# Fitting a helical minibinder to a YdeI/OmpD-associated protein

Our target is a protein annotated as Bacteriocin-protection, YdeI or OmpD-Associated, or possibly one domain of it. Its binding site runs from a group of strands rich in aromatic side chains across to helices and loops carrying many lysines and arginines.

Here is the target: MSNYISFIGKVVPMAWGDSTYTVLPLPDEVMQELGKQGAKRVEGEINDHPINLALTKAPVIDQTFLYAGKTLLKECDITPGEDVEVRLRKADPNDVETPADVAQALRAAGKTDLWNALTPGRQRGLLHQIQAAKRAETRKKRIAALIKELGP

And here is our starting binder, 68 residues in three helices: SEAAKEVLQAIKEYKKFKKVVKEEEDEEEAEEQLQKGLDFVLQYIFEKAEDLSLKEFKKLMKLYKKLQ

Modelled complex:
Amino acid sequence: MSNYISFIGKVVPMAWGDSTYTVLPLPDEVMQELGKQGAKRVEGEINDHPINLALTKAPVIDQTFLYAGKTLLKECDITPGEDVEVRLRKADPNDVETPADVAQALRAAGKTDLWNALTPGRQRGLLHQIQAAKRAETRKKRIAALIKELGP
Amino acid sequence: SEAAKEVLQAIKEYKKFKKVVKEEEDEEEAEEQLQKGLDFVLQYIFEKAEDLSLKEFKKLMKLYKKLQ
Repeated sequence: MSNYISFIGKVVPMAWGDSTYTVLPLPDEVMQELGKQGAKRVEGEINDHPINLALTKAPVIDQTFLYAGKTLLKECDITPGEDVEVRLRKADPNDVETPADVAQALRAAGKTDLWNALTPGRQRGLLHQIQAAKRAETRKKRIAALIKELGP
Repeated sequence: SEAAKEVLQAIKEYKKFKKVVKEEEDEEEAEEQLQKGLDFVLQYIFEKAEDLSLKEFKKLMKLYKKLQ
């Protein structure tokens, strides 16, 4: 808590090429502080909902921003154009939160080292697919599929 | 580049996921899960953007748009 940065942000459209993306720009002082820390990812909350997101830049906008796709908008109860409460800090890009059931399954199969050899981005992507399941039956099936795919 | 290979791998994994989800979930549930996957892919392209050439970035964005 003591090293979090708090600010009021707003999700706005960013036109780039022939597409429009919704983004949450960082205030200059927040961007400067995170830049001093060498931050690549941030963790914290938007509207009291937990987030872990990459800091992003694009040539069409001067500010560092967070991409606010449809999933983030829904999960954090964000209406573009309205003020949102943001609280964030530098996150370790190599620290991928692995759910307990996934970690237990990896350990039981003796595949924790194979999992740890994957890049953080690949770990996040595979976990994202498991976490998208609403039913426990489907989630267990996807965990089993992950373990099989890791080989041998 | 290495960043481009990582994004291509994520796109490949999304395509596999899309096939599985469409076969195993009803239409509304599939749409919700696939949207989450699309958002992840785009977020990952943006995350890797500083390590991508302009040519690589444009190619990956074209591939992303085809996923829809």

Every structure and every verdict on binding is a prediction from a modelled interface, not a measurement. A script chooses the mutations, and we compare each variant with the best design so far, which I'll call the parent sequence.

## The binder's first two helices

We begin with F17Y/K36Q. Binder F17, in helix 1, rests against target Q129 and R142, while binder K36, in helix 2, lies against target T71. With this pair of mutations, the predicted hold on the target tightens.

The tyrosine keeps Q129 but leaves R142, the glutamine still meets T71, and binder E13 loses a backbone hydrogen bond with target Q129. These contacts don't explain the gain, and this variant alone can't tell us which mutation is responsible. Both enter the parent sequence.

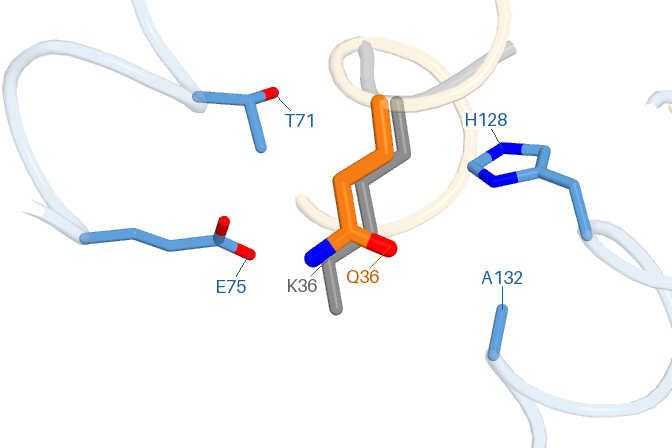
K36Q beside target T71, E75, H128 and A132, with the old side chain in gray, the new one in orange and target residues in blue. Throughout, dashed lines are the polar contacts of just the one model drawn; a bond that most other predictions lack is treated as absent in the text.

Next comes E47S. This helix 2 glutamate forms a salt bridge with target R41 and leans on target A54. Should E47S be adopted, we expect the target to be held more tightly, so we carry it forward.

The serine only grazes target A54, L55 and T56, but its neighbours gain contacts. Binder F46 makes a hydrogen bond with target K57, backbone to backbone, binder A49 settles against that same lysine, and binder D39 meets target Y67. A smaller side chain probably lets this stretch of helix sit closer, which may be worth more than the salt bridge.

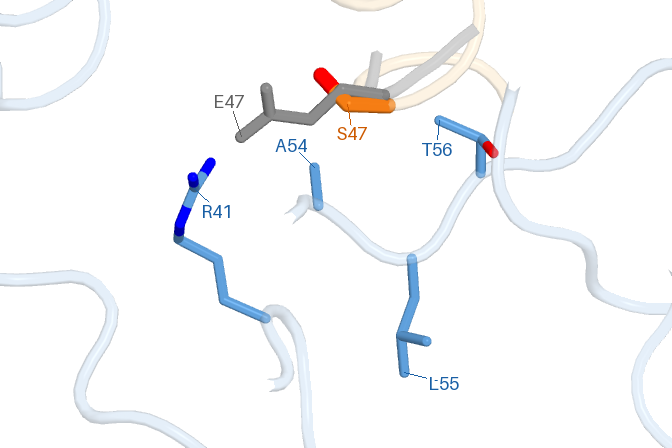
E47S with target R41, A54, L55 and T56.

Over in helix 1, E13V replaces a glutamate that pairs with target R122. Upon this mutation, the complex is predicted to form far less readily. The valine finds target L126, but the salt bridge is gone, and binder K58 and Y64 lose touch with target W16 and Y21, respectively. A small hydrophobic contact seems a poor substitute for the charge pair.

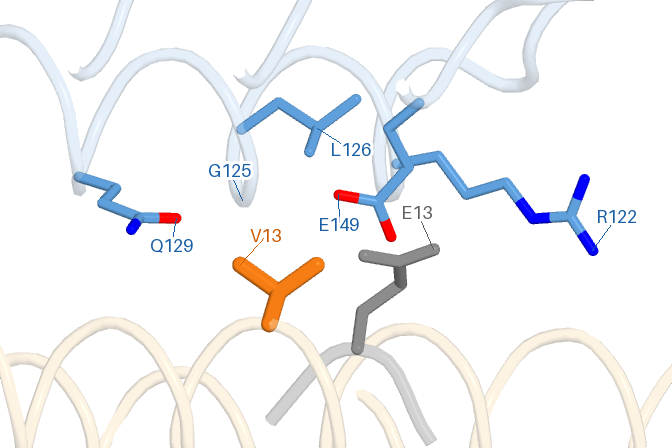
E13V among target R122, G125, L126, Q129 and E149.

Now take L42S, in helix 2, where the leucine nestles against target Y21 and Y67. Set against the target, this variant shows a large loss in predicted affinity. The serine keeps only Y67, the binder shifts, and binder Q35 and D39 give up packing around target Y67, G69 and K70. Serine is probably too small and polar to seat the helix against these aromatic rings.

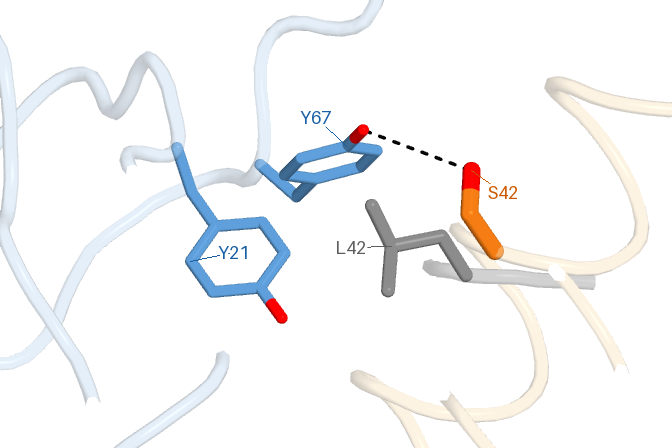
L42S next to target Y21 and Y67.

Q36K restores the starting lysine, at a position where the glutamine now just brushes target T71, H128 and A132. The computed effect on binding is about neutral, and the parent sequence keeps Q36. The lysine rests on T71 again, to no evident benefit. That suggests F17Y supplied the earlier gain, although we are now testing with E47S present.

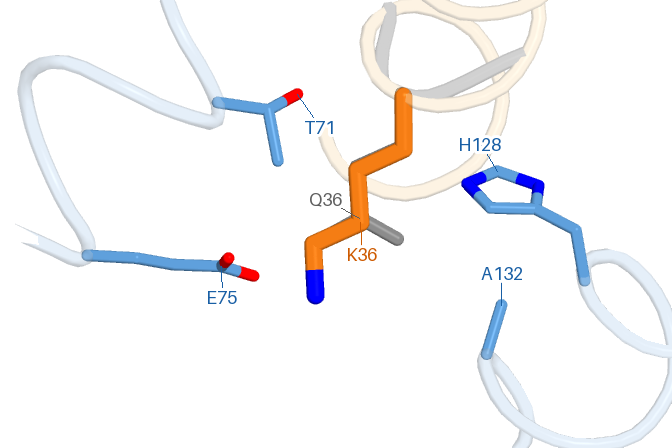
Q36K with target T71, E75, H128 and A132.

## The aromatic patch and the charged flank

F57Y takes us to helix 3, where the binder's phenylalanine lies against target W16, A58 and P59. When we assess it, the variant is predicted to underperform the parent sequence.

The tyrosine keeps those partners and adds a hydrogen bond to the backbone of target K57. Elsewhere, binder F46 picks up target W16, while binder K58 and Y64 lose target W16 and Y21. Accommodating the hydroxyl may disturb the packing along helix 3, at a cost the new bond doesn't repay.

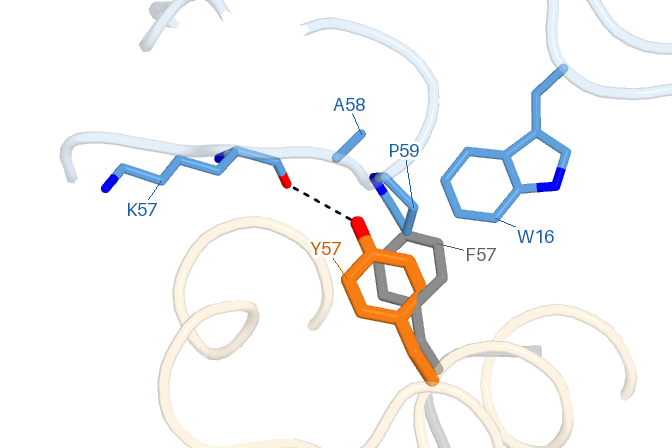
F57Y against target W16, K57, A58 and P59.

E32D shortens a helix 2 acid that bridges to target K74 and K134. With E32D, the modelled grip on the target loosens sharply. The aspartate has the same charge but scarcely reaches either lysine, while binder E24 gains a salt bridge to target K141. Lost reach is a tempting explanation, though one substitution can't establish it.

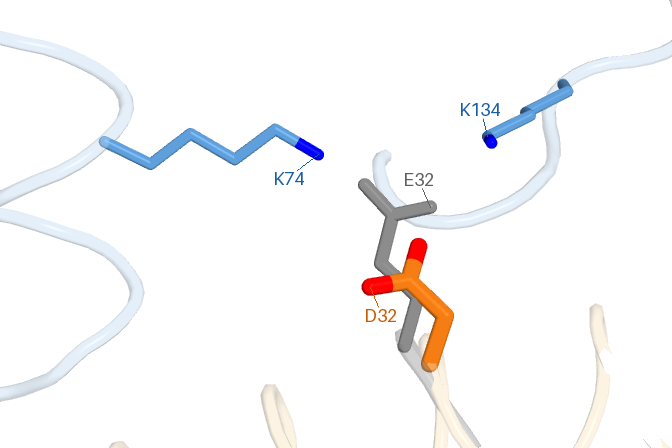
E32D with target K74 and K134.

Consider F46L. The binder's phenylalanine sits among target M14, T56, A58, F65 and Y67, with its backbone bonded to that of target K57. Should we adopt F46L, the target is expected to be held far more weakly. The modelling can't place this binder reliably, so we have no new contacts to read. Leucine is hydrophobic too, but presumably can't fill the space of a broad, flat ring.

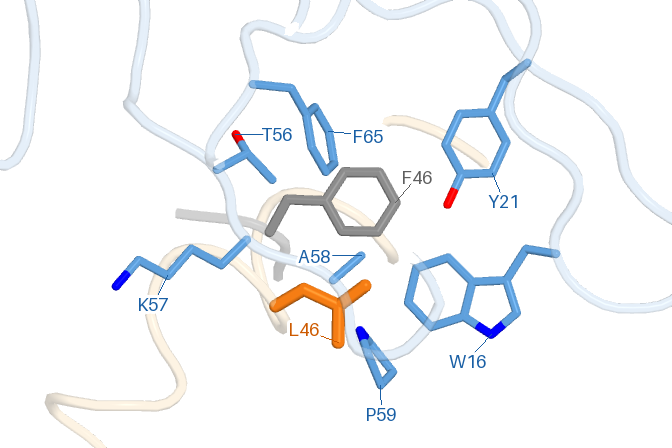
F46L with target W16, Y21, T56, K57, A58, P59 and F65.

E25D/E32T changes two acids together. Binder E25, in the loop after helix 1, pairs with target R135 and R142, and binder E32 pairs with target K74 and K134. Upon the double mutation, the modelled complex forms about as readily as before, and the parent sequence stays.

Neither new residue keeps a steady contact. Meanwhile, binder E13 packs against target R122, and binder Y17 gains packing and a hydrogen bond with target R142, which may compensate. So the salt bridges at position 32 can be spared in this setting, and their loss alone doesn't account for E32D.

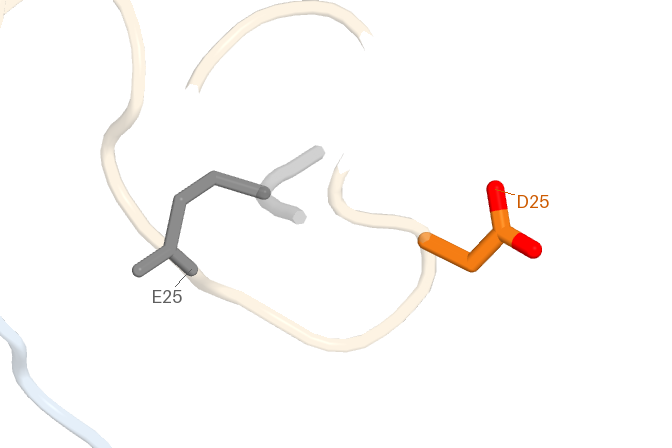
E25D, with the old binder laid onto the new pose and no target residue near enough to draw.

In E25R/L42Y, we reverse the charge of the loop glutamate facing target R135 and R142, and enlarge the leucine touching target Y21 and Y67. Judged against the target, this variant suffers a large loss in computed affinity. No trustworthy binding arrangement emerges. Repulsion between arginines could contribute, as could crowding by the tyrosine, but this pair can't separate the two.

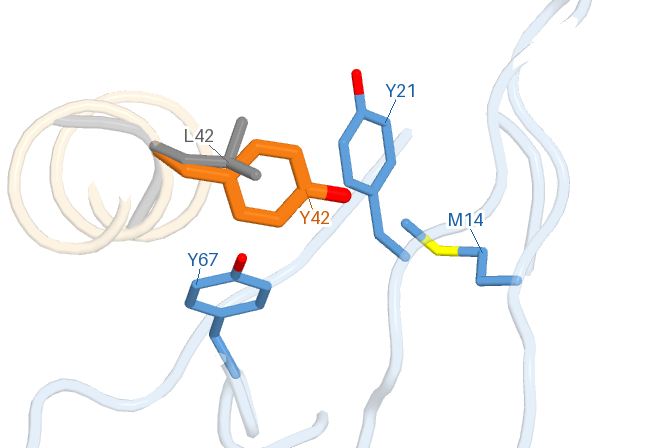
L42Y near target M14, Y21 and Y67, with the variant laid onto the earlier design's pose.

E13Q/E24L neutralizes two acids in helix 1, which form salt bridges with target R122 and R142, respectively. The predicted effect on binding is strongly detrimental.

The glutamine hydrogen-bonds to R122 and touches target L126, while the leucine only skims target T138 and R142. Binder E25 also loses its bridge to R142, and binder Y64 leaves target Y21. Weaker attraction to this basic surface is a likely cause, though we can't assign the loss to either mutation.

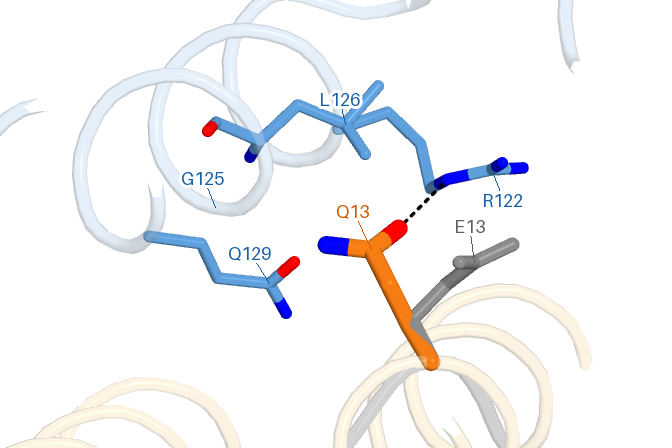
E13Q beside target R122, G125, L126 and Q129.

Now we take L42Y alone, again replacing the leucine that rests on target Y21 and Y67. On assessment, its predicted binding falls far short of the parent sequence's, and its placement on the target is uncertain. So L42Y is enough to cause a large loss, and the effect of E25R remains unknown. With serine and tyrosine both faring badly, this spot appears to want a medium-sized, nonpolar side chain.

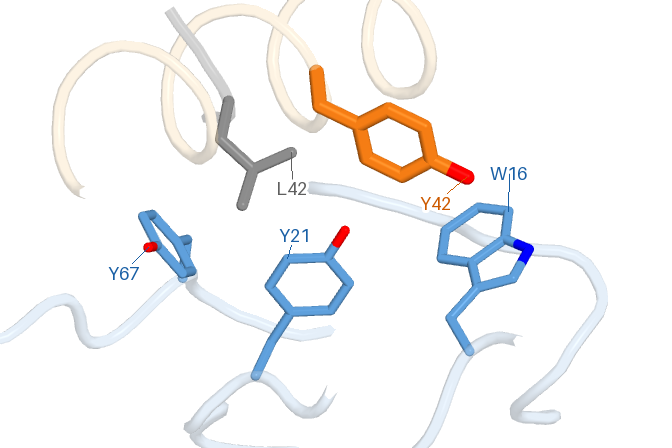
L42Y with target W16, Y21 and Y67.

## Facing the target's helices

Q36N trims one methylene from the binder glutamine that lightly touches target T71, H128 and A132. With this mutation, the binder's predicted hold becomes much looser. Yet the asparagine packs against T71, hydrogen-bonds to it, and makes a backbone hydrogen bond with H128. The contacts don't explain this result, and they remind us that extra hydrogen bonds need not improve a design.

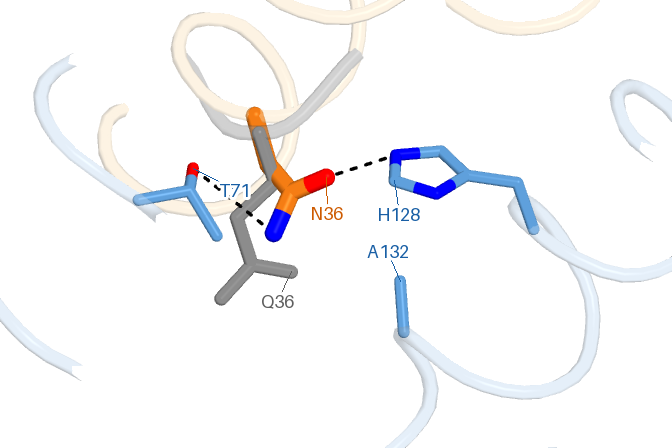
Q36N among target T71, H128 and A132.

E29Q swaps an acid for its amide early in helix 2, where the glutamate lies against target K134. Should this mutation be adopted, the prediction is a much weaker hold on the target. The glutamine finds no lasting partner, binder E32 loses its bridge to K134, and binder Y64 comes away from target Y21. The negative charge may help keep that lysine near both binder acids.

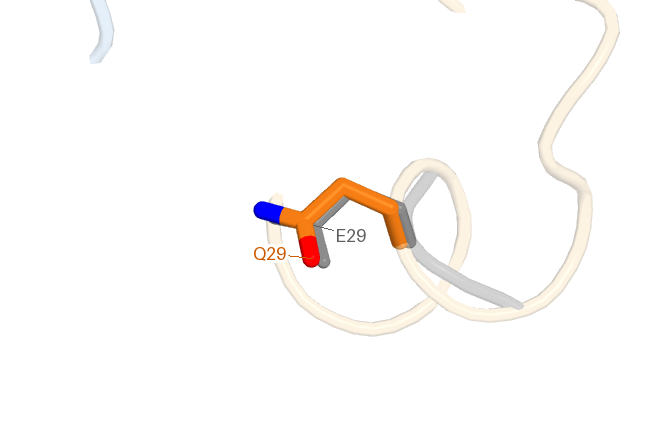
E29Q, with the old binder superposed on the new pose and no target residue close enough to show.

E13D shortens the helix 1 glutamate that pairs with target R122. Upon E13D, the complex is predicted to form more readily, and this variant becomes the parent sequence.

The aspartate keeps the salt bridge and also rests against target L126. Valine and glutamine reach L126 too, but give up the charge. The likely advantage of aspartate is that it offers that close packing together with the charge pair.

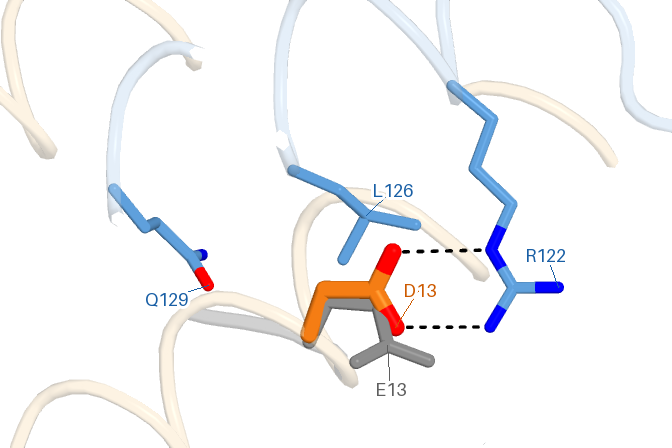
E13D with target R122, L126 and Q129.

## Along the binder's central helix

F46M puts a flexible, sulfur-containing chain in place of the ring, which now contacts target M14, Y21, T56, A58, F65 and Y67. Weighed against the target, the variant shows a large drop in predicted affinity.

The methionine touches target W16, Y21 and Y67, but loses the other partners and the backbone bond to target K57. Binder A49, F57 and E29 also lose interactions with target K57, A58 and K134, respectively. Together with F46L, this suggests that the ring's size and shape matter beyond simple hydrophobicity.

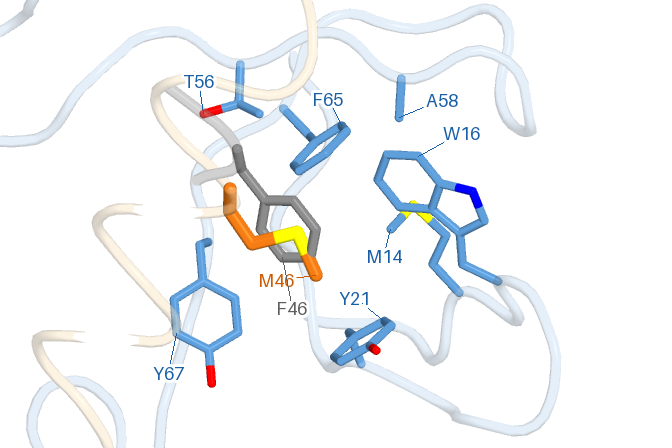
F46M among target M14, W16, Y21, T56, A58, F65 and Y67.

Q35T changes a binder glutamine that lies along target K70. Its effect on modelled binding is roughly neutral, so the parent sequence keeps Q35. The threonine hardly reaches K70, binder E32 loses its bridge to target K74, and binder D39 loses its packing on target G69 and its bond to the backbone of target T71. This part of the interface apparently tolerates some loosening.

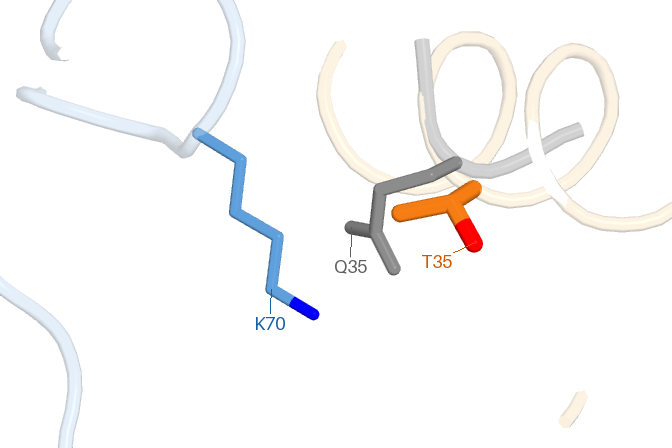
Q35T beside target K70.

## The whole interface

The best design overall is E13D/F17Y/K36Q/E47S. It is predicted to bind far better than the starting design, and its interface is modelled with confidence.

Here is its sequence: SEAAKEVLQAIKDYKKYKKVVKEEEDEEEAEEQLQQGLDFVLQYIFSKAEDLSLKEFKKLMKLYKKLQ

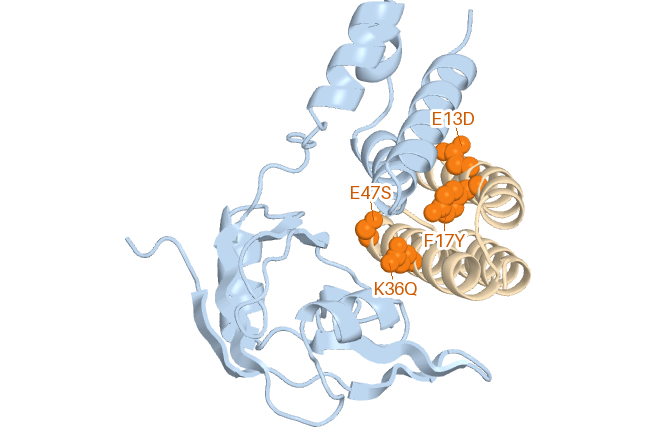
The whole final complex, with the target in pale blue, the binder in pale orange and the side chains that differ from the start as orange spheres.

So what does this target want from a binder? At the aromatic patch, the predictions favor a closely fitted hydrophobic face: phenylalanine at binder position 46, leucine at 42, and phenylalanine over tyrosine at 57. Beside these, at 47, they favor a small serine, which seems to let the helix approach the target's backbone.

Along the basic surface, they favor acids: aspartate at binder position 13 for target R122, and glutamate at 29 for target K134. Binder E24 and Y17 look worth keeping, though neither is tested alone. Binder D39 and F40 also make extensive contacts in the model, but no variant probes them.

There is some latitude, since lysine at binder position 36, threonine at 35 and the pair E25D/E32T each change little. The predictions advise against leucine or methionine at 46, serine or tyrosine at 42, removing the charge at 13 or 29, and the seemingly mild shortenings E32D and Q36N. Overall, they favor a binder that matches the shape of the aromatic patch and sets acids of suitable length against the target's arginines and lysines.